# A minibinder against a blue-light sensor from Alcaligenaceae

Target, a protein of the family "sensors of blue-light using FAD": MQDPFGDPLPASAANKNYLMLVSVSKDNAKAIQNVLTNLKETVDKNAWPLWVDSKGLGVFIKTDLVAGEIRHAAFQGVAGDFTDIKDALVVEVGPDWYASDDSPMKNWLTAHVGAPSVPPLDSRLKRRKGGPKRA

Starting binder, 90 residues: HEEEEVEDLSEEERKEVQKLLLLLKALLTRAQIAMSMLEEGEATPEQAMEMLRRTARKFRKVPRTPGNAERYDKVADEIKEMFREILARQ

In silico complex, binder last:
């Protein structure tokens, strides 16, 4: 009888920005590529890889899923030797970030999160309003 | 069969059907993740039901077209069945 398609007024989940890091104890480029494919298929088709190689991946993600869901999606149905995961981390990216000037990470972070954090020019001038976390 | 459908559709129509089929696959996978987290004890029944409701809300935004209708209806039924399974466990 009950139906998840019913429509009371629940708040829609907003998209959040995430960084996911995966490393393996034994080189496994196929499993790492499968992780990236899973993320793009289920979580964010525009997931933006920082690196993908036989030792791991780093990827920026924008999604309404929470970190636990992202982790489960990443490893959904992965066959083979994926038991060699050394570490897997998903964290939300907040407004306080910085990257090297010529880093491709800076482009993604600027577009999705906002301007990088820098010290205010002079706090005696009360310039702290309008920080980098503008929507 | 498939050959006739491909030849009757423009390239743009074929790309749109494939895009919608990929969206349906992603939404079914999100529903399956809710059930997996429930089974592993990482989500409560109430959390898993909320995950299914969020998935269903996105599912309703996917257009149902002649090209995706069979898959669309099957995914909707599977999500409803998962929800009923959670309720039956309570």
């Amino acid at each position: 009888m009950q139906d998840p398609f019913g429509d009371p007024l629940p708040a829609s989940a907003a998209n959040k920005n995430y960084l996911m890091l995966v490393s393996v104890s034994k080189d496994n480029a196929k499993a790492i590529q499968n992780v990236l494919t899973n993320l793009k298929e289920t979580v964010d088709k525009n997931a933006w890889p920082l690196w993908v190689d036989s030792k791991g991946l780093g990827v920026f993600i924008k999604t309404d899923l929470v970190a636990g869901e992202i982790r489960h999606a990443a490893f959904q149905g992965v066959a083979g030797d994926f038991t060699d995961i050394k570490d897997a981390l998903v964290v939300e990216v907040g407004p306080d970030w910085y990257a090297s000037d010529d880093s491709p990470m800076k482009n993604w972070l600027t577009a999705h999160v906002g301007a990088p954090s820098v010290p205010p020019l002079d706090s005696r001038l009360k310039r702290r309003k309008g920080g980098p976390k503008r929507a | 069969h498939e050959e006739e459908e491909v030849e009757d559709l423009s390239e743009e129509e074929r790309k749109e059907v494939q895009k919608l089929l990929l969206l349906l696959k992603a939404l079914l996978t999100r529903a399956q993740i809710a059930m997996s987290m429930l089974e592993e004890g990482e989500a409560t029944p109430e959390q898993a039901m909320e995950m299914l409701r969020r998935t269903a809300r996105k599912f309703r935004k996917v257009p149902r077209t002649p090209g995706n209708a069979e898959r669309y209806d099957k995914v909707a039924d599977e999500i409803k069945e998962m929800f009923r399974e959670i309720l039956a466990r309570q």

The site has two parts. Binder helix 1 and part of helix 2 meet a mostly helical patch that includes target T42, D64, E69 and H72. Binder helices 2 and 3 meet the target's N-terminal loop, around P4 and F5.

Every structure here is computed, and every change in binding is predicted rather than measured. Each step applies swaps to the working design, the best binder so far.

## The helical patch and its rim

Step 1, E40Q + M51W + K58L, brings a large predicted loss. Beforehand, binder E40 hydrogen-bonds to target H72, M51 lies against target E69, and K58 forms a salt bridge with target D64. The variant cannot be placed reliably, so its contacts are unknown. Hydrophobic tryptophan and leucine plausibly make poor partners for these acids, but no swap is isolated.

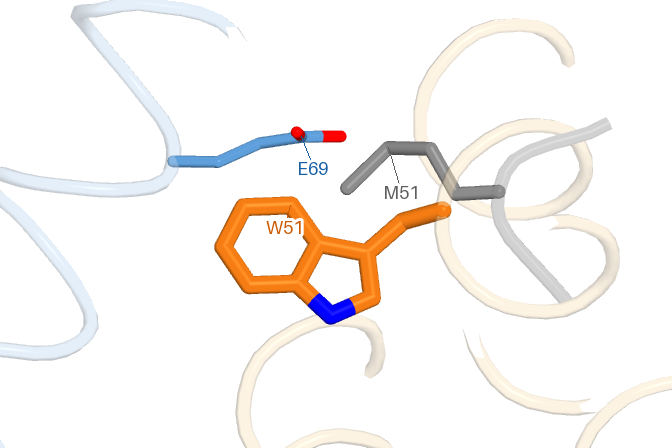
M51W beside target E69, with the old side chain gray, the new one orange and the target residue blue. The close-ups each come from a single predicted structure, whose polar contacts are dashed; the text follows the consensus of the predictions, so the two can differ.

With I33V + M51R, step 2 is expected to give a stronger binder. The smaller V33 keeps isoleucine's contacts with target E69, H72 and A73 and adds Q76. Where methionine only rested against target E69, R51 also forms a salt bridge with it and hydrogen-bonds to the backbone of target D64. Matching an acidic surface with a positive charge is a likely explanation, though valine may share the credit. Both swaps enter the working design.

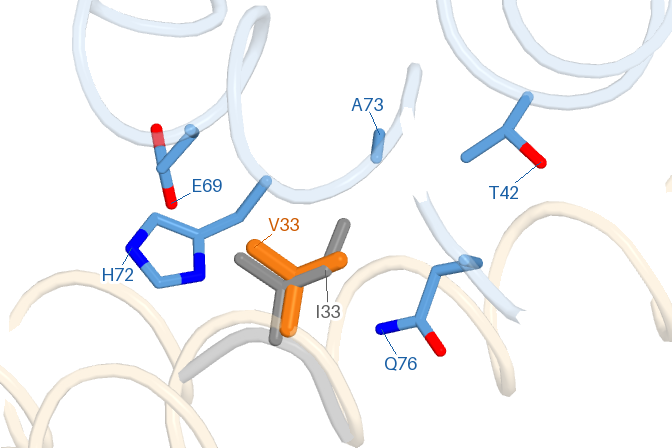
I33V among target T42, E69, H72, A73 and Q76.

Step 3 makes E40A + K58L, and computed binding goes down. Binder E40 now only grazes target H72, as does alanine. The clearer change is at 58, where leucine gives up the salt bridge to target D64 and finds no lasting contact. That missing charge pair is the likelier cause, and the swaps are dropped.

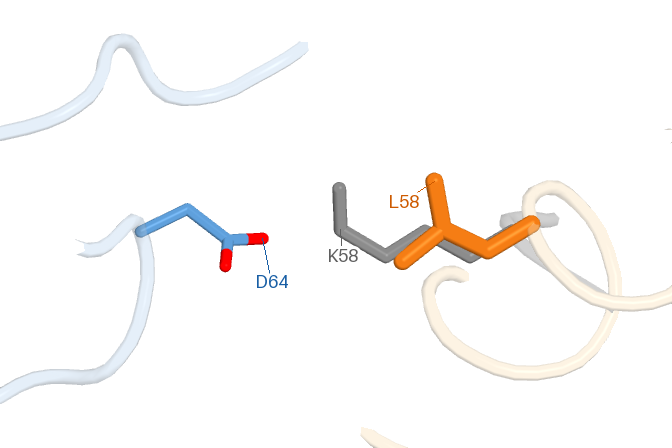
K58L beside target D64.

Step 4, V33L + R60A + A76F, yields a predicted loss. L33 reaches target T42 but leaves Q76. Binder R60 had touched target F5, hydrogen-bonded to its backbone and paired with D7, whereas alanine touches only target M1. F76 loses alanine's faint contact with target F5. Contacts also come and go elsewhere, perhaps because leucine nudges helix 1, but the blame cannot be assigned.

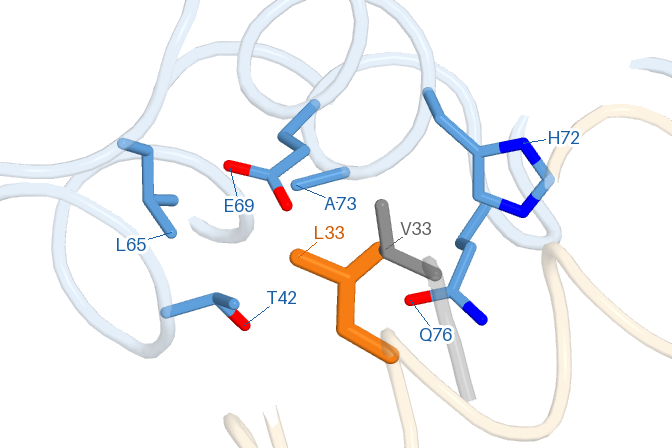
V33L among target T42, L65, E69, H72, A73 and Q76.

## The N-terminal loop and the interface edges

After E42D + R60M in step 5, computed binding is about the same. The shorter acid in the binder's loop still hydrogen-bonds to target H72. Methionine loses all of R60's contacts with target F5 and D7, suggesting that they contribute less than their appearance implies. The working design stays as it is.

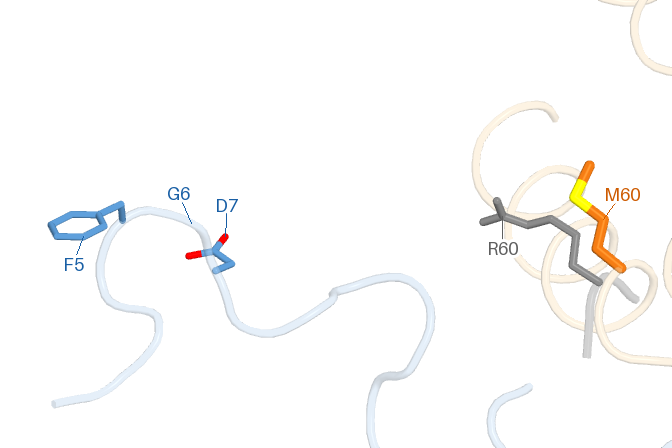
R60M near target F5, G6 and D7.

Step 6, R60E + A76S + F83R, leaves predicted binding essentially level. None of the new side chains holds the target steadily, although R60 had engaged target F5 and D7, A76 had brushed F5, and F83 had covered target Q2, D3 and P4. Binder R51 gains contact with target L65, but the contacts do not really explain this tolerance. Nothing is carried forward.

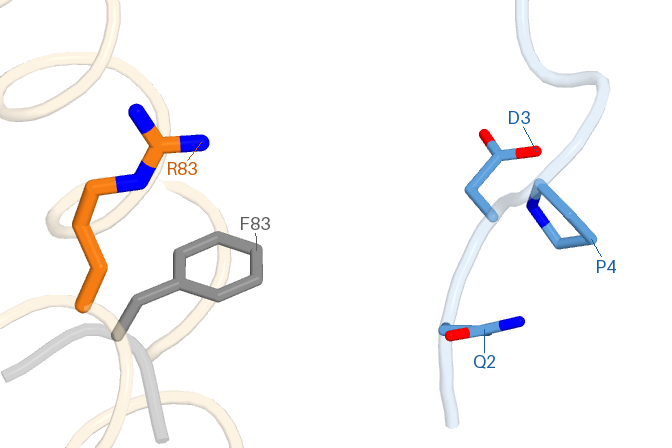
F83R near target Q2, D3 and P4.

K80Q, in step 7, makes no appreciable difference to predicted binding. Lysine lies against target F5, and glutamine against both P4 and F5, while binder F83 loses touch with target D3. A positive charge at 80 seems unnecessary, though the working design retains lysine.

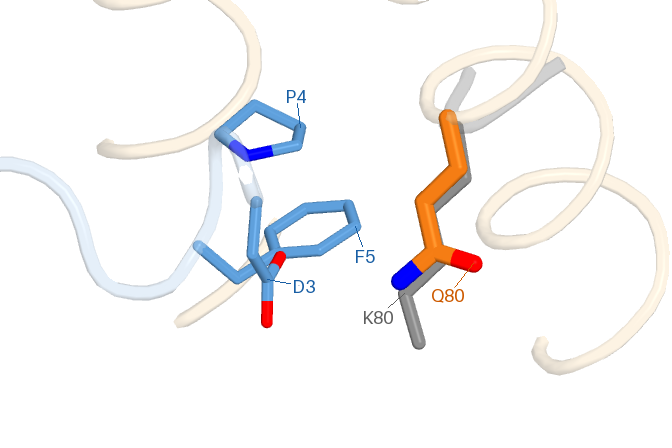
K80Q beside target D3, P4 and F5.

Step 8 combines K25R + E40R + R60Q and is expected to give a much weaker binder. Previously, K25 paired with target E41, E40 skimmed target H72, and R60 engaged target F5 and D7. No dependable arrangement emerges for the variant. Since other replacements of R60 are tolerated, suspicion falls on the charge reversal at 40 or the bulkier group at 25.

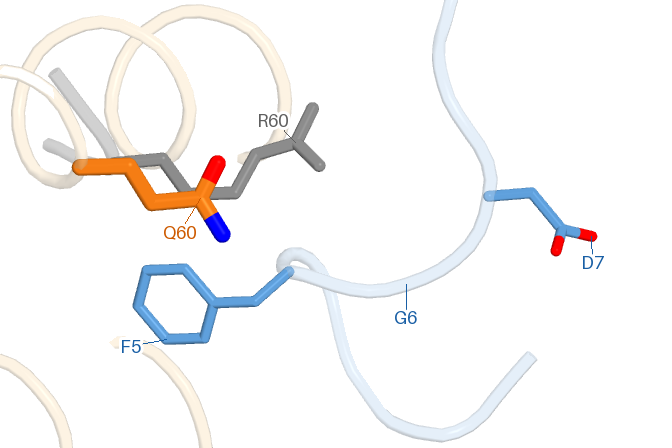
R60Q near target F5, G6 and D7.

Step 9 is F83Y, and computed binding goes up. Tyrosine preserves the ring's contacts with target Q2, D3 and P4, and also touches and hydrogen-bonds to D7. The swap adds only a hydroxyl, which plausibly helps secure the loop. Elsewhere, binder R53 gains a hydrogen bond to the backbone of target P8, R54 meets target L9, and R51 meets target L65. Y83 joins the working design.

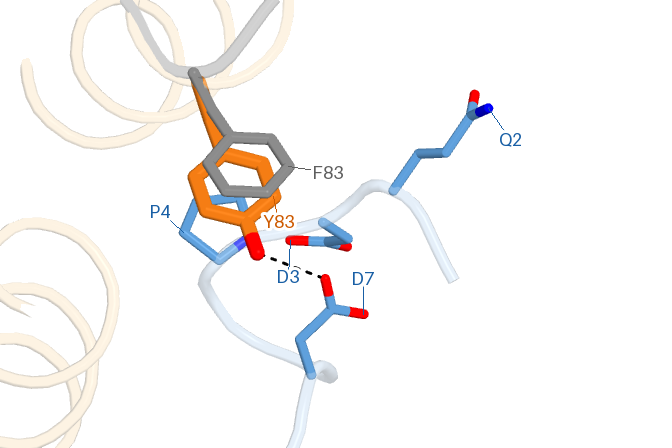
F83Y with target Q2, D3, P4 and D7.

## Along helix 1 and around target F5

T29G + S36G in step 10 produces neither a predicted gain nor a loss. Threonine had rested on target T42, while G29 only brushes T42 and Q76. Position 36 trades a faint contact with target Q76 for one with H72. Neither side chain appears essential, even against glycine, which generally destabilizes helices. The pair is not adopted.

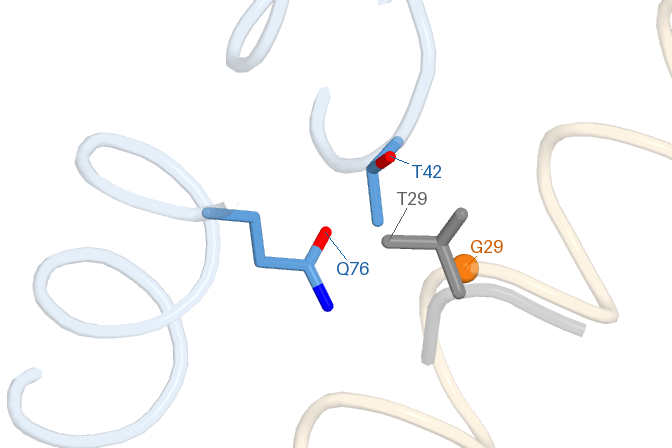
T29G near target T42 and Q76.

Step 11, S36G + F59L + A76K, delivers a predicted gain. G36 loses serine's marginal contact with target Q76, while binder positions 59 and 76 lie against target F5 both before and after. Leucine and the hydrocarbon stem of lysine may fit that ring better, but the contacts do not reveal the cause or single out a swap. All three pass into the working design.

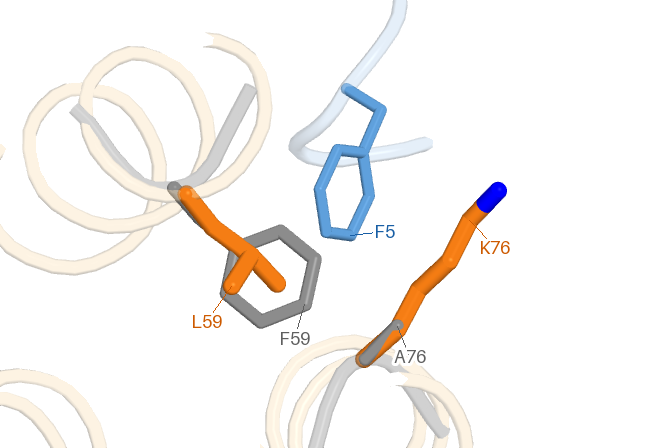
F59L + A76K around target F5.

Step 12 makes R60K, and computed binding holds steady. By now arginine simply leans on target F5, and lysine does likewise, presumably through its similar hydrocarbon stem. R60 remains.

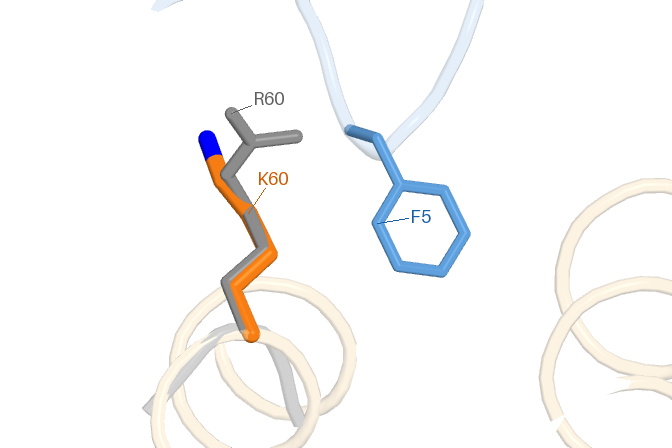
R60K beside target F5.

## The end of helix 3 and the middle of helix 1

With Y83R + L87Q in step 13, computed binding goes down sharply. Arginine loses tyrosine's hold on target Q2, D3, P4 and D7, and glutamine loses leucine's contact with target Q2. The binder shifts, and helix 2 loses contacts with target P4 and L9. Arginine at 83 was tolerated in step 6, so the damage may reflect the loss of tyrosine's added benefit, the change at 87, or both.

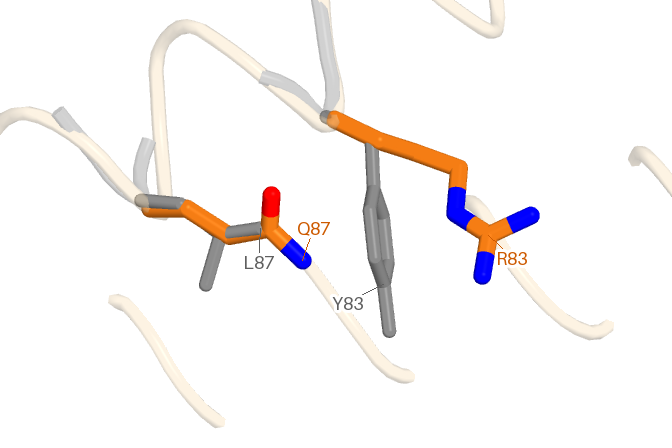
Y83R + L87Q, with the old binder superimposed on the new pose.

Step 14, R30V + M37I, is expected to make a far weaker binder. In the working design, R30 hydrogen-bonds to the backbone of target T42 and V43, pairs with D64 and touches L65. M37 spreads across target G68, E69 and H72. The variant has no trustworthy placement. Valine cannot reproduce arginine's polar bonds, and branched isoleucine may fit less well than flexible methionine, so either could be responsible.

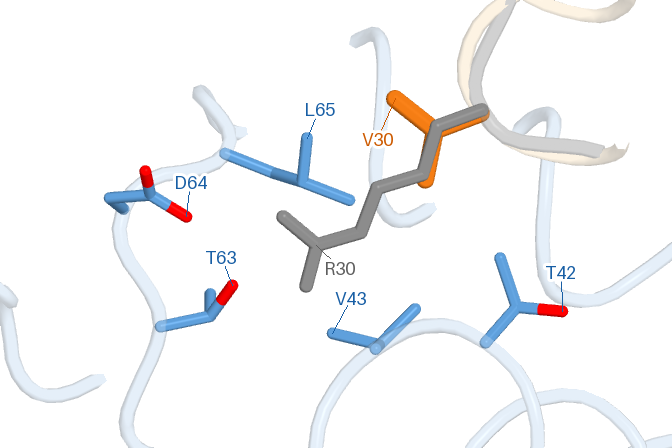
R30V, with the variant overlaid on the earlier design's pose, near target T42, V43, T63, D64 and L65.

For K19E + K80R in step 15, predicted binding is much as before. Position 19 has no lasting target contact with either charge. R80 keeps lysine's contacts with target P4 and F5 and adds a salt bridge to D3. Such a bridge may earn little if water competes for both partners. Neither swap is kept.

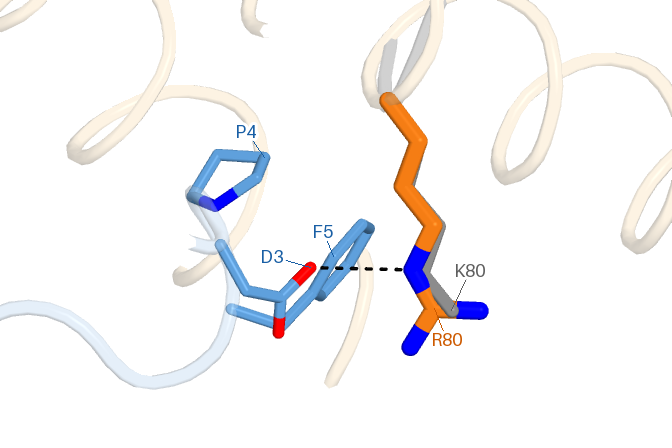
K80R beside target D3, P4 and F5.

Step 16, R30K + M37F + E42T, incurs a large predicted loss. It alters R30's network around target T42, V43 and D64, M37's fit against target G68, E69 and H72, and binder E42's hydrogen bond to H72. The resulting complex is too uncertain to read. Lysine keeps the charge but lacks arginine's broad hydrogen-bonding group, which may matter. However, position 37 changes here too, as does 42, so R30's own role remains an inference.

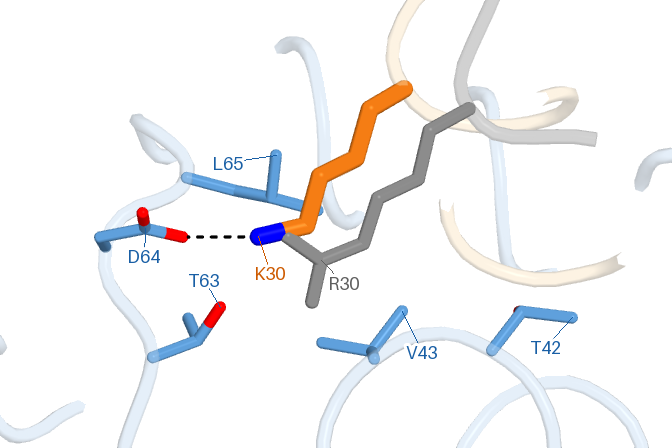
R30K near target T42, V43, T63, D64 and L65.

In step 17, K76R + Y83E + L87H sends computed binding far down. K76 had touched target F5, Y83 had held target Q2 through P4 and D7, and L87 had met Q2. No credible binding geometry replaces these contacts. Glutamate removes the ring and would put negative charge near target D3 and D7, a plausible penalty, though the other swaps may contribute.

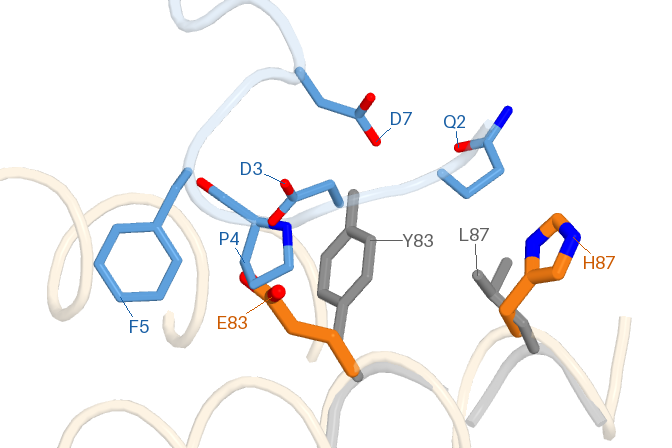
Y83E + L87H, with the variant overlaid on the earlier design's pose, near target Q2, D3, P4, F5 and D7.

## The whole interface

The best design overall comes from step 11 and carries I33V + S36G + M51R + F59L + A76K + F83Y. It is expected to be a much stronger binder than the start, and its interface is modelled with confidence.

Final sequence: HEEEEVEDLSEEERKEVQKLLLLLKALLTRAQVAMGMLEEGEATPEQAMERLRRTARKLRKVPRTPGNAERYDKVKDEIKEMYREILARQ

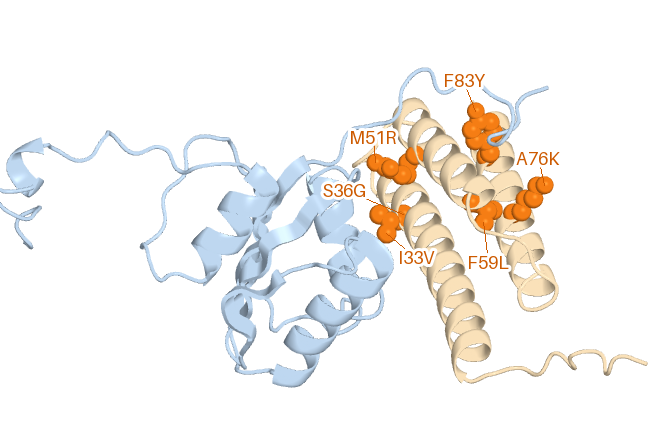
The final complex, with the target pale blue, the binder pale orange and side chains that differ from the start as orange spheres.

At the helical patch, the predictions favor positive binder side chains facing target D64 and E69: arginine at 30 and 51, which also bond to backbone, and lysine at 58. Beside them, compact V33 and flexible M37 supply hydrophobic contact around target H72. These preferences all come from combined swaps.

At the target's N-terminal loop, the clearest preference is tyrosine at binder 83, with a ring for packing and a hydroxyl for target D7. Binder L87 covers target Q2, while small A56, aliphatic L59 and I79, and long-chained K76 and K80 surround target F5. Binder positions 29, 36, 60 and 80 appear tolerant of change.

The predictions argue against combinations that put hydrophobic residues in place of the binder's charge at 58, replace R30 and M37 together, or make both 83 and 87 charged or polar. Binder E40 also deserves caution: every variant that replaces it shows a predicted loss, although it is never changed alone.